A nanobody against a FeoA family protein from Crocinitomix

The nanobody covers a surface of this FeoA family protein where helices lie beside strands, mixing hydrophobic side chains with polar and charged ones.

Target: MEIKLSDFKKGMKGKIIDVLENPVSTKLAEFGILPGVAFSILNRAPFKGPIFIQIDNNRIALRFKEAAFIVVE

Starting nanobody: QVQLQESGGGLVQPGGSLRLSCAASGFTVSTYIMGWFRQAPGKEREFVAASLSRYGFTNYADSVKGRFTISTDNAKNTVYLQMNSLNSGDTAVYYCAAAPDGLVRLRPNSSDLYWGQGTQVTVSS

Predicted starting complex, target first:
């Protein structure tokens, strides 16, 4: 069963395995959201609100739906 | 038109406190990701704090965590940065930044963010 970035809780760390086909694929790639990249969850809002992550020195805000396209471990 | 105007900078002694203000127009601060960045002389602009007040979301750089607090006053459409226990490493120009809620990278000098002009904070003994 695939685990998505949207399933991770505040403070968890992981690695991106795959990015499913989605309407913002180019922008996610530009932000460094690519297979093999490590990330951490900085904060997240309740009720499927935005998720704030860190990759290297970059802080990235994602909508829940965008995070749901990102397969992680 | 989105506009951001910082104020409240100045000279302060080590251990002192200062509150910066960022008055916003052209949007409602509660619906935007609001942030503070700073740039010390000869250094790269760096992240300080971010807020999305609609969701009660905040995040701070490790170097300021516990000392700085970002907050909003929705009636005044203004974002604040309360800075306590200031030290010489906090000397910098502080910039207010804003982006619409959504898929955003919060990085220095980003064209995806609206920026204020900056306000100088100097901590000197």
């Amino acid at each position: 069963m695939e685990i998505k970035l949207s399933d991770f809780k505040k403070g968890m760390k992981g690695k991106i395995i795959d990015v499913l086909e989605n309407p913002v694929s180019t922008k996610l790639a530009e932000f460094g959201i690519l297979p093999g990249v490590a990330f951490s969850i900085l904060n997240r809002a309740p009720f499927k609100g935005p998720i704030f992550i860190q990759i290297d020195n970059n802080r990235i805000a994602l909508r829940f739906k965008e995070a749901a396209f990102i397969v992680v471990e | 038109q989105v506009q951001l105007q910082e104020s409240g900078g100045g000279l302060v002694q080590p251990g002192g406190s200062l509150r910066l203000s960022c008055a916003a127009s052209g949007f409602t601060v509660s619906t935007y990701i609001m942030g503070w960045f700073r740039q010390a002389p000869g250094k790269e602009r760096e992240f300080v704090a971010a807020s999305l007040s609609r969701y009660g979301f905040t995040n701070y750089a490790d170097s300021v965590k516990g000392r700085f607090t970002i907050s909003t006053d929705n009636a005044k459409n203004t974002v604040y940065l309360q800075m306590n226990s200031l030290n010489s490493g906090d000397t910098a120009v502080y910039y207010c930044a804003a982006a619409p809620d959504g898929l955003v990278r919060l990085r220095p000098n980003s064209s995806d963010l609206y920026w204020g002009q900056g306000t100088q904070v100097t901590v000197s003994s």

The helical part includes the target's Lys27, Leu28, Phe31 and Glu66, and the strands include Leu42 to Ala45, Phe52 and Asn58 to Leu62. Numbering runs sequentially along each chain, without an antibody scheme. All structures and binding effects described here are computed predictions, not measurements. Each step mutates the running best, initially the starting nanobody, and is compared with it.

1. What happens when the binder's Val104, in CDR3, goes to Met? The mutation is predicted to be deleterious. Valine makes a backbone-to-backbone hydrogen bond with the target's Ala61, whereas the methionine variant cannot be placed reliably. A β-branched residue may better support this strand-like pairing.

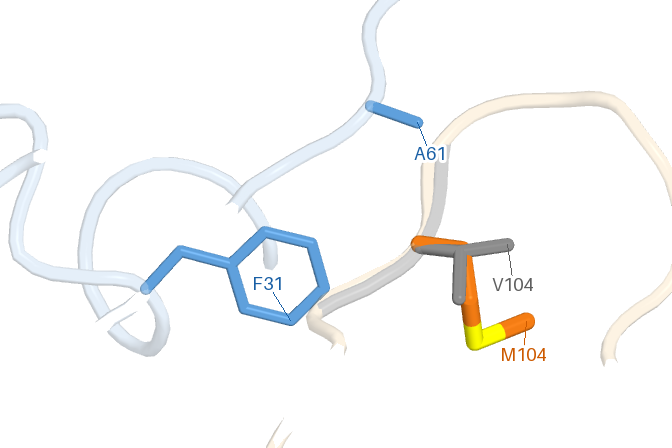
Val104 to Met near the target's Phe31 and Ala61, with the old side chain gray, the new one orange and target residues blue. These views use one predicted model apiece and draw its polar contacts as dashes; the text goes by what most predictions agree on, which may be fewer bonds.

2. How does the binder fare with Asn59 to Ser in CDR2, plus Leu103 to Phe and Val104 to Ile in CDR3? The combination is predicted to be neutral and is not kept. Serine retains the hydrogen bond to the target's Arg59 but loses Leu42. Phenylalanine meets the same target residues as leucine (Val24, Lys27, Leu28, Phe31, Leu62 and Glu66), and isoleucine preserves the Ala61 bond. Individual effects could be small or could cancel.

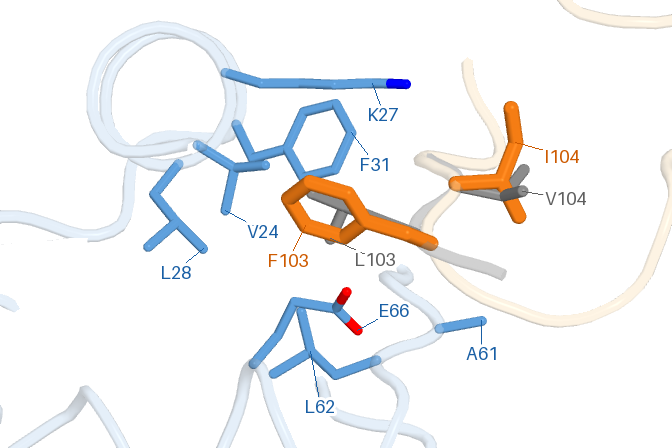
Leu103 to Phe and Val104 to Ile, with target residues including Lys27, Phe31 and Ala61.

3. What does Leu52 to Phe do in CDR2? It outperforms the start in silico and becomes the running best. Leucine lies against the target's Pro50, while the new ring reaches the target's own Phe52 and Ala61. The larger aromatic side chain probably covers this hydrophobic strand surface more fully.

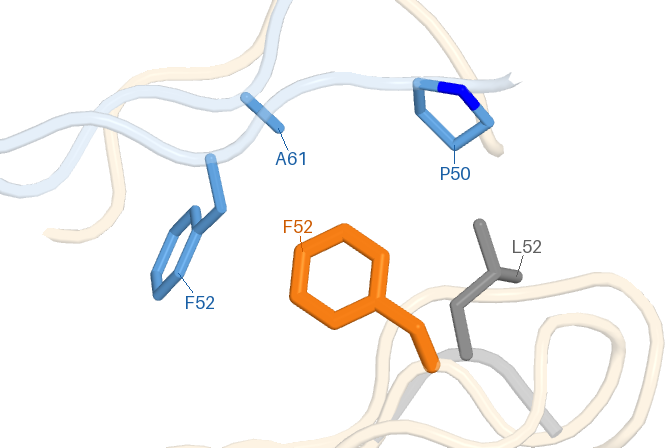
Leu52 to Phe, with the target's Pro50, Phe52 and Ala61.

4. How does Leu103 to Val compare? It is predicted to bind far worse. Valine gains a backbone hydrogen bond to the target's Lys27 but loses Val24 and Leu28, and the binder's Phe52 slips back to Pro50. A short side chain that branches early seems to fit poorly against the helices.

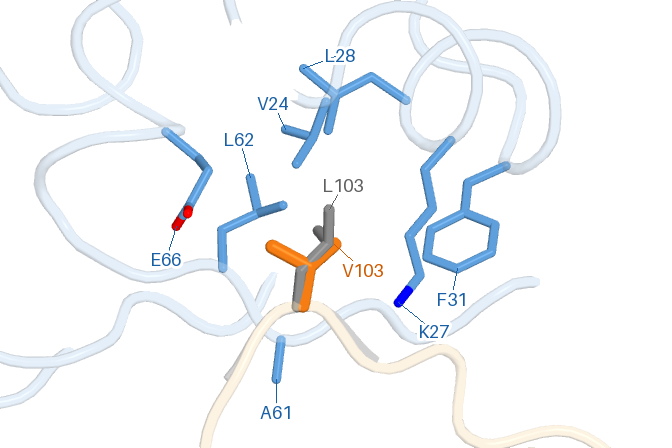
Leu103 to Val, with target residues including Val24, Lys27 and Leu28.

5. What follows from Ile33 to Ala in CDR1, with Gly102 to Glu and Arg105 to Asn in CDR3? The design is predicted to bind better, and all three carry forward. Position 33 gives up a marginal contact with the target's Ala61, and Glu102 settles against the oppositely charged Arg63. Arg105 touched the target's Phe31 and hydrogen-bonded to the Glu30 backbone; asparagine contacts Phe31, Asn58 and Ile60 and bonds to Asn58. This step alone cannot apportion the credit.

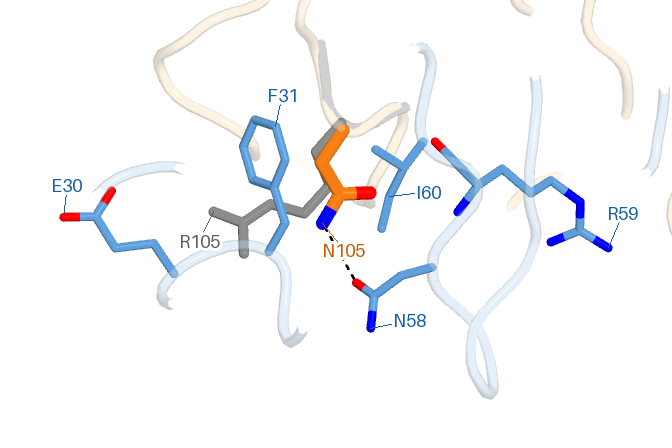
Arg105 to Asn, with the target's Glu30, Phe31, Asn58 and Ile60.

6. What is the effect of Leu103 to Glu? The prediction is strongly deleterious, with no dependable binding arrangement. Leucine sits among the target's Val24, Phe31 and Leu62, next to Glu66. A carboxylate there would probably be partly buried beside another negative charge.

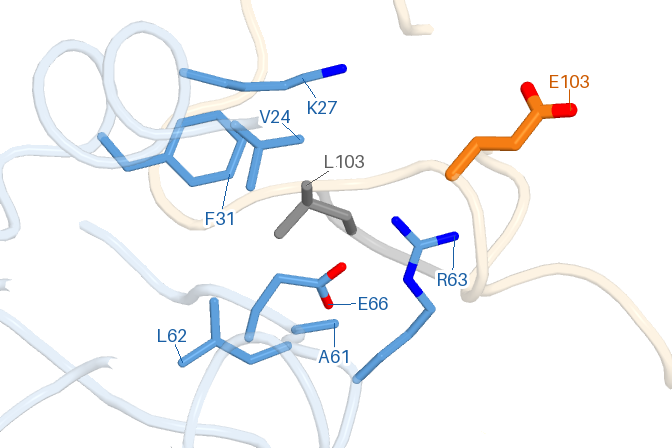
Leu103 to Glu, laid onto the earlier design's pose, with target residues including Phe31, Leu62 and Glu66.

7. Does Leu106 to Ile, in CDR3, make a difference? It underperforms in silico. Both isomers rest on the target's Phe52 and pair their backbone with Arg59, so the contacts do not explain the loss.

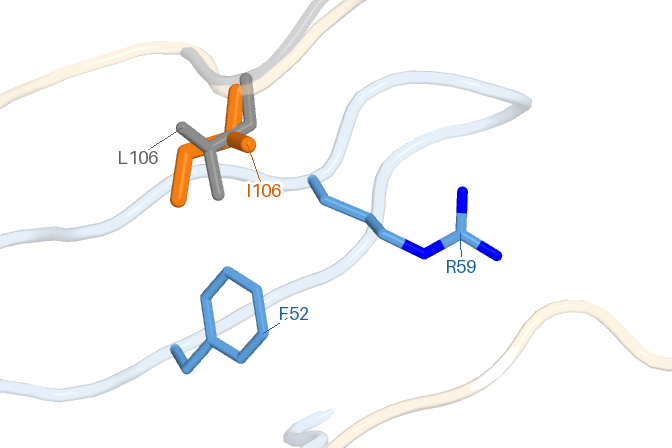
Leu106 to Ile, with the target's Phe52 and Arg59.

8. What comes of Phe57 to Asn in CDR2? Predicted binding is worse. Asparagine keeps the ring's target neighbours, Asn43, Arg44, Ala45 and Phe52, and adds a hydrogen bond to the Pro50 backbone. That bond apparently cannot replace a broad aromatic face.

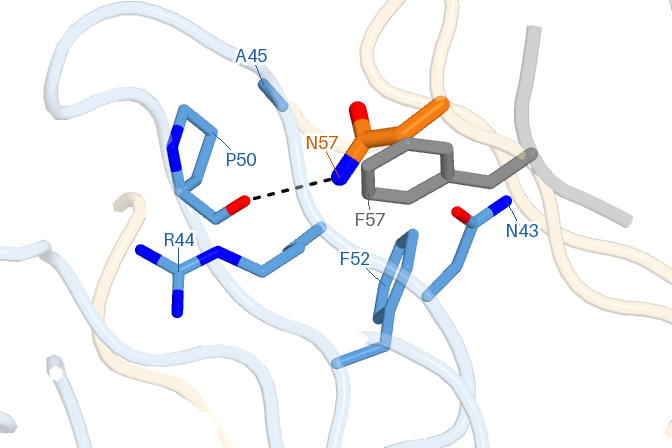
Phe57 to Asn, with the target's Asn43, Arg44, Ala45, Pro50 and Phe52.

9. How does Val104 to Tyr turn out? It is predicted to be deleterious. Tyrosine keeps the backbone bond to the target's Ala61 and also leans on that residue, but the binder's Phe52 loses its own Ala61 contact. The two rings may compete for space.

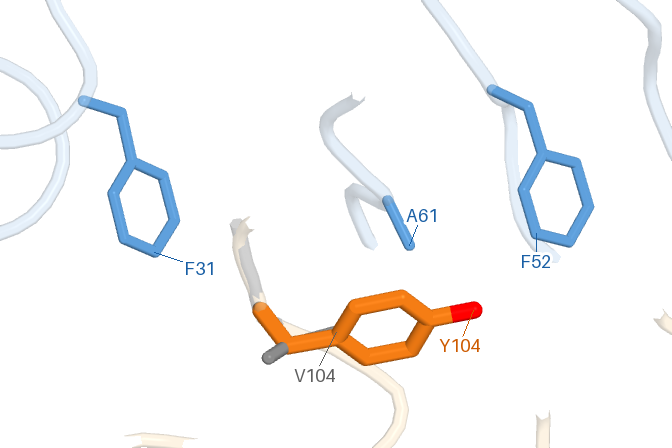
Val104 to Tyr, with the target's Phe31, Phe52 and Ala61.

10. What if CDR3 takes Leu103 to His, Leu106 to Tyr and Arg107 to Tyr together? The variant underperforms badly in silico and has no trustworthy pose. Arg107 only grazed the target's Asn58, but both leucines lay on hydrophobic surface that more polar rings may suit poorly. No single mutation can be blamed.

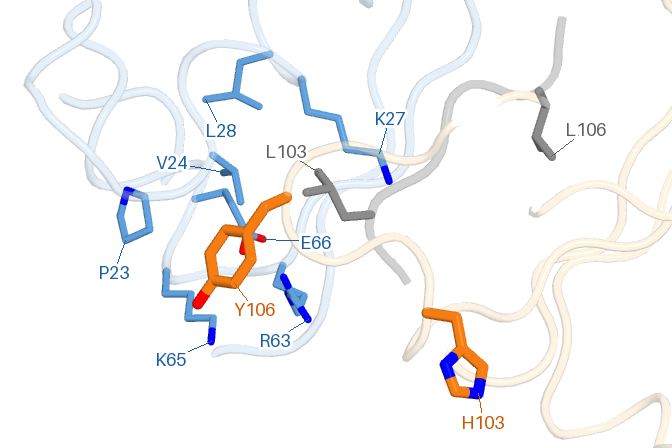
Leu103 to His and Leu106 to Tyr, laid onto the earlier design's pose, with target residues including Val24, Lys27 and Glu66.

11. Where does Asn105 to Phe leave the design? It is predicted to bind much worse. The ring still touches the target's Phe31, Asn58 and Ile60 but cannot hydrogen-bond to Asn58. This suggests that the site needs a suitable polar partner as well as packing.

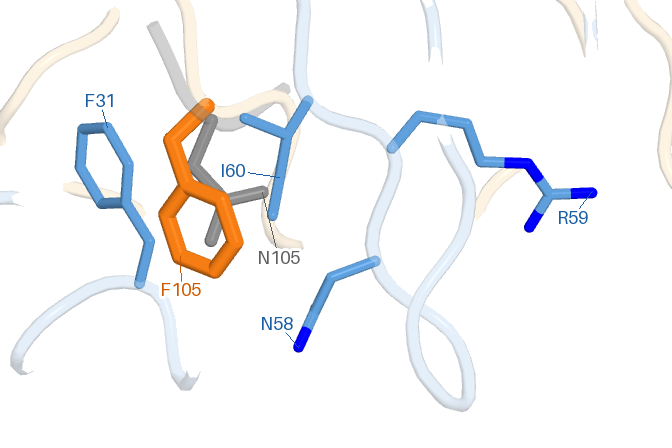
Asn105 to Phe, with the target's Phe31, Asn58 and Ile60.

12. What about the binder's Asn59 to Leu? The computed effect is deleterious. Leucine stays on the target's Phe52 and adds Leu42, but forfeits the hydrogen bond to Arg59. Serine kept that bond in the neutral combination of step 2, so it may matter more than extra hydrophobic contact.

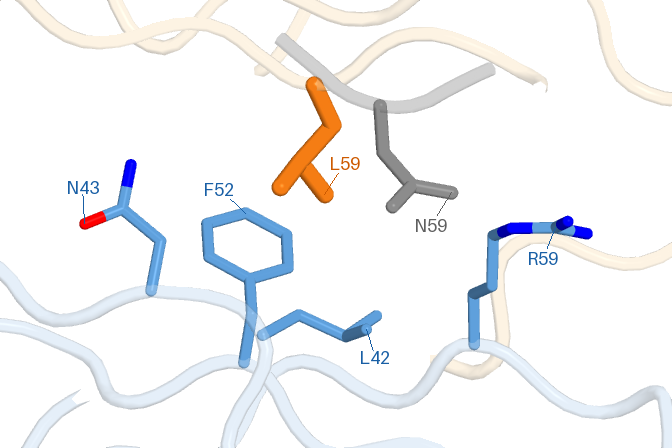
Asn59 to Leu, with the target's Leu42, Phe52 and Arg59.

13. What does Asn109 to Asp do in CDR3? It is predicted to be beneficial and joins the running best. Neither residue touches the target consistently, so contacts offer no explanation. An effect on loop shape or overall charge is possible.

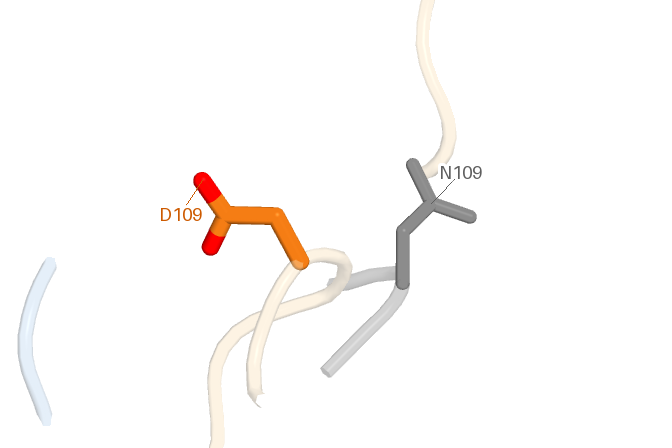
Asn109 to Asp, with no target residue close enough to be drawn.

14. How does Phe57 to Leu perform? In silico, it underperforms. Leucine reaches all the ring's target partners, and Pro50 besides. Since polar asparagine and nonpolar leucine both fall short, the size or flatness of the ring probably counts.

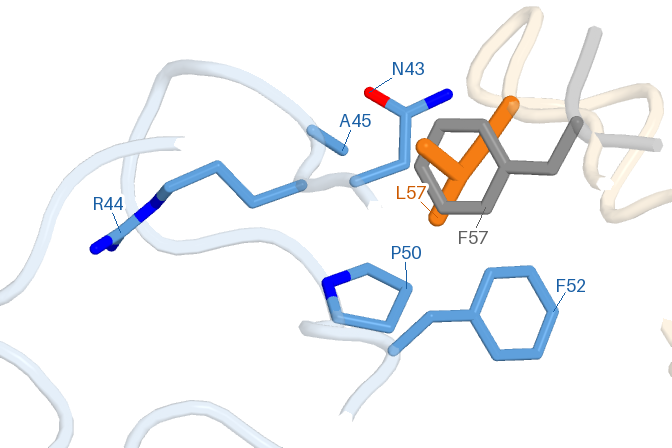
Phe57 to Leu, with the target's Asn43, Arg44, Ala45, Pro50 and Phe52.

15. What results from Val104 to Ala? Predicted binding is far worse. The backbone bond to the target's Ala61 survives, but the binder's Phe52 loses Ala61 and its Asn59 loses the target's Phe52. Valine may brace the surrounding interface, which would fit the poorer showing of smaller and larger unbranched-at-β residues and the apparent tolerance of isoleucine.

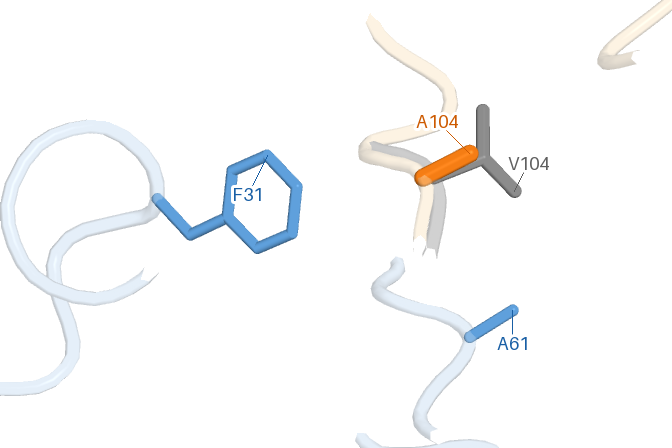
Val104 to Ala, with the target's Phe31 and Ala61.

16. What does Leu103 to Gly bring? It is predicted to be deleterious. Glycine keeps the backbone bond that leucine now makes with the target's Ala61 and adds one to Lys27, but the packing against Val24, Lys27, Phe31 and Glu66 disappears. The binder's Asn105 and Arg107 also lose their bonds to the target's Asn58. The drop is smaller than valine's, on a different background, so side-chain size is unlikely to be the whole explanation.

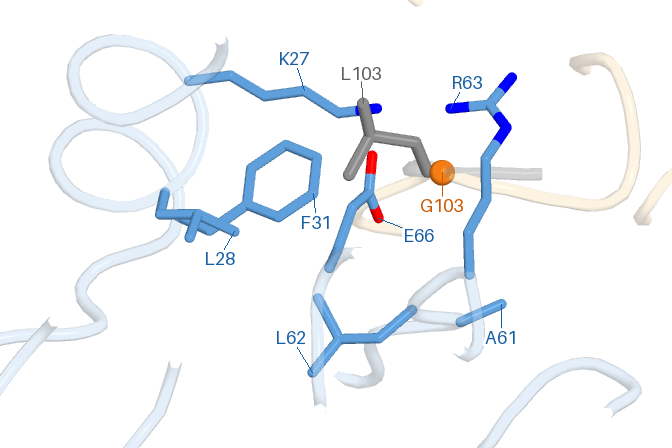
Leu103 to Gly, with target residues including Lys27, Phe31, Ala61 and Glu66.

17. What happens with Asn105 to Arg, the starting residue? It underperforms by a wide margin in silico. Arginine regains the bond to the target's Glu30 backbone but gives up asparagine's bonds to Asn58 and the Arg59 backbone. This isolated reversal suggests that Asn105 contributed to the gain in step 5.

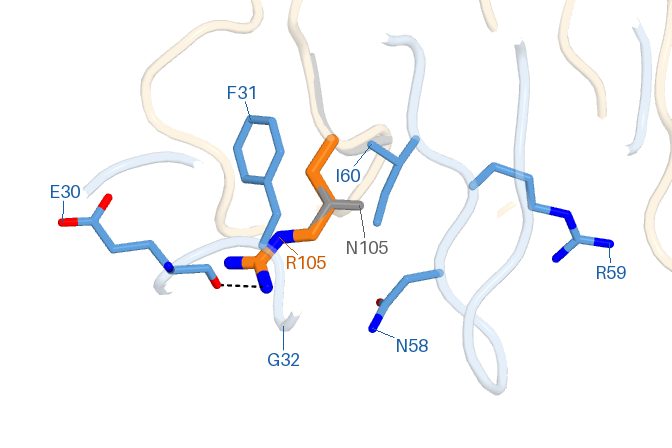
Asn105 to Arg, with target residues including Glu30, Asn58 and Arg59.

18. How does the design respond to Leu106 to Gly? The mutation is predicted to be strongly deleterious, and the binder's placement becomes uncertain. Glycine has no side chain to cover the target's Phe52, and its flexibility may loosen the backbone pairing with Arg59.

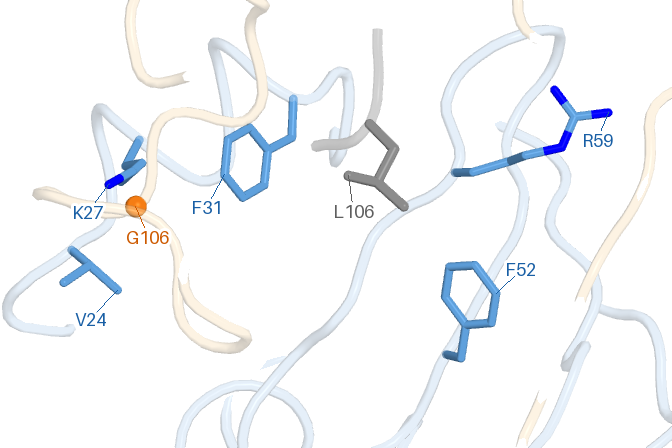
Leu106 to Gly, laid onto the earlier design's pose, with target residues including Phe52 and Arg59.

19. What does Asn105 to Asp change? The variant is predicted to bind far worse. Aspartate retains only the target's Phe31, losing Ile60 and the bonds to Asn58 and the Arg59 backbone. It matches asparagine in size, so the likely problem is exchanging an amide that can donate hydrogen bonds for a charged group that cannot.

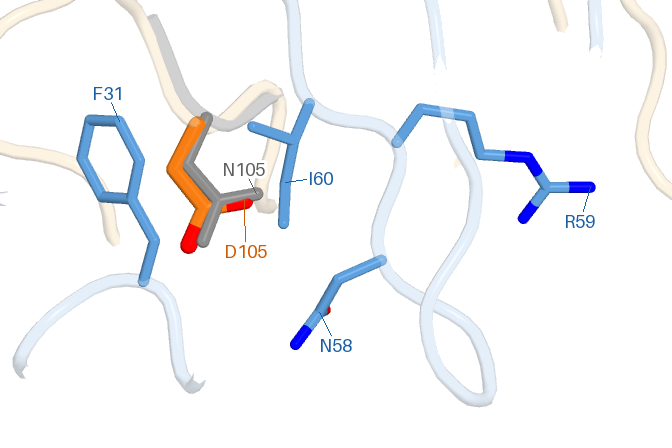
Asn105 to Asp, with the target's Phe31, Asn58, Arg59 and Ile60.

The best design overall comes from step 13 and carries Ile33 to Ala, Leu52 to Phe, Gly102 to Glu, Arg105 to Asn and Asn109 to Asp. It is predicted to bind far better than the start, with a confidently modelled interface.

Final nanobody: QVQLQESGGGLVQPGGSLRLSCAASGFTVSTYAMGWFRQAPGKEREFVAASFSRYGFTNYADSVKGRFTISTDNAKNTVYLQMNSLNSGDTAVYYCAAAPDELVNLRPDSSDLYWGQGTQVTVSS

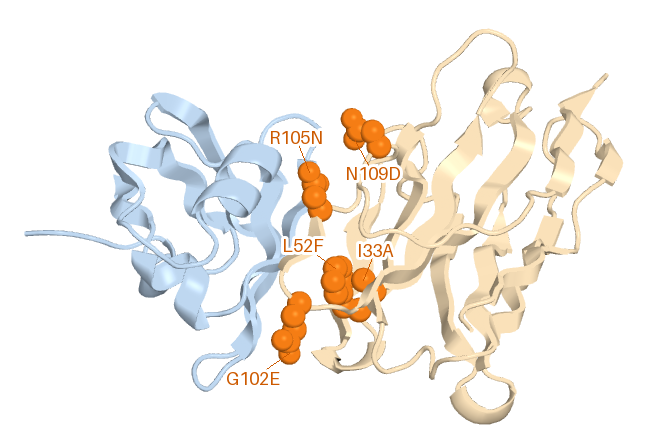
The final complex, with the target pale blue, the binder pale orange and side chains that differ from the start as orange spheres.

For this target, the predictions favor a CDR3 that pairs its backbone with the target's Arg59 and Ala61. Along that loop they favor a sizeable hydrophobe such as leucine at 103 against the helices, β-branched valine at 104, asparagine at 105 to bond with the target's Asn58, and leucine at 106 over the target's Phe52. In CDR2 they favor aromatic rings at 52 and 57 and a hydrogen-bonding side chain at 59 facing the target's Arg59. The binder's Glu102 and Asp112 form modelled salt bridges with the target's Arg63 and Lys27, though neither is tested alone, and Asp109 helps without direct contact.

The predictions argue against shrinking 57, 103, 104 or 106, putting methionine or tyrosine at 104, placing a negative charge at 103, or replacing the amide at 105 with a ring or a charged group. Even isoleucine for leucine at 106 carries a predicted cost, so keeping the same contacts does not guarantee an equally good fit.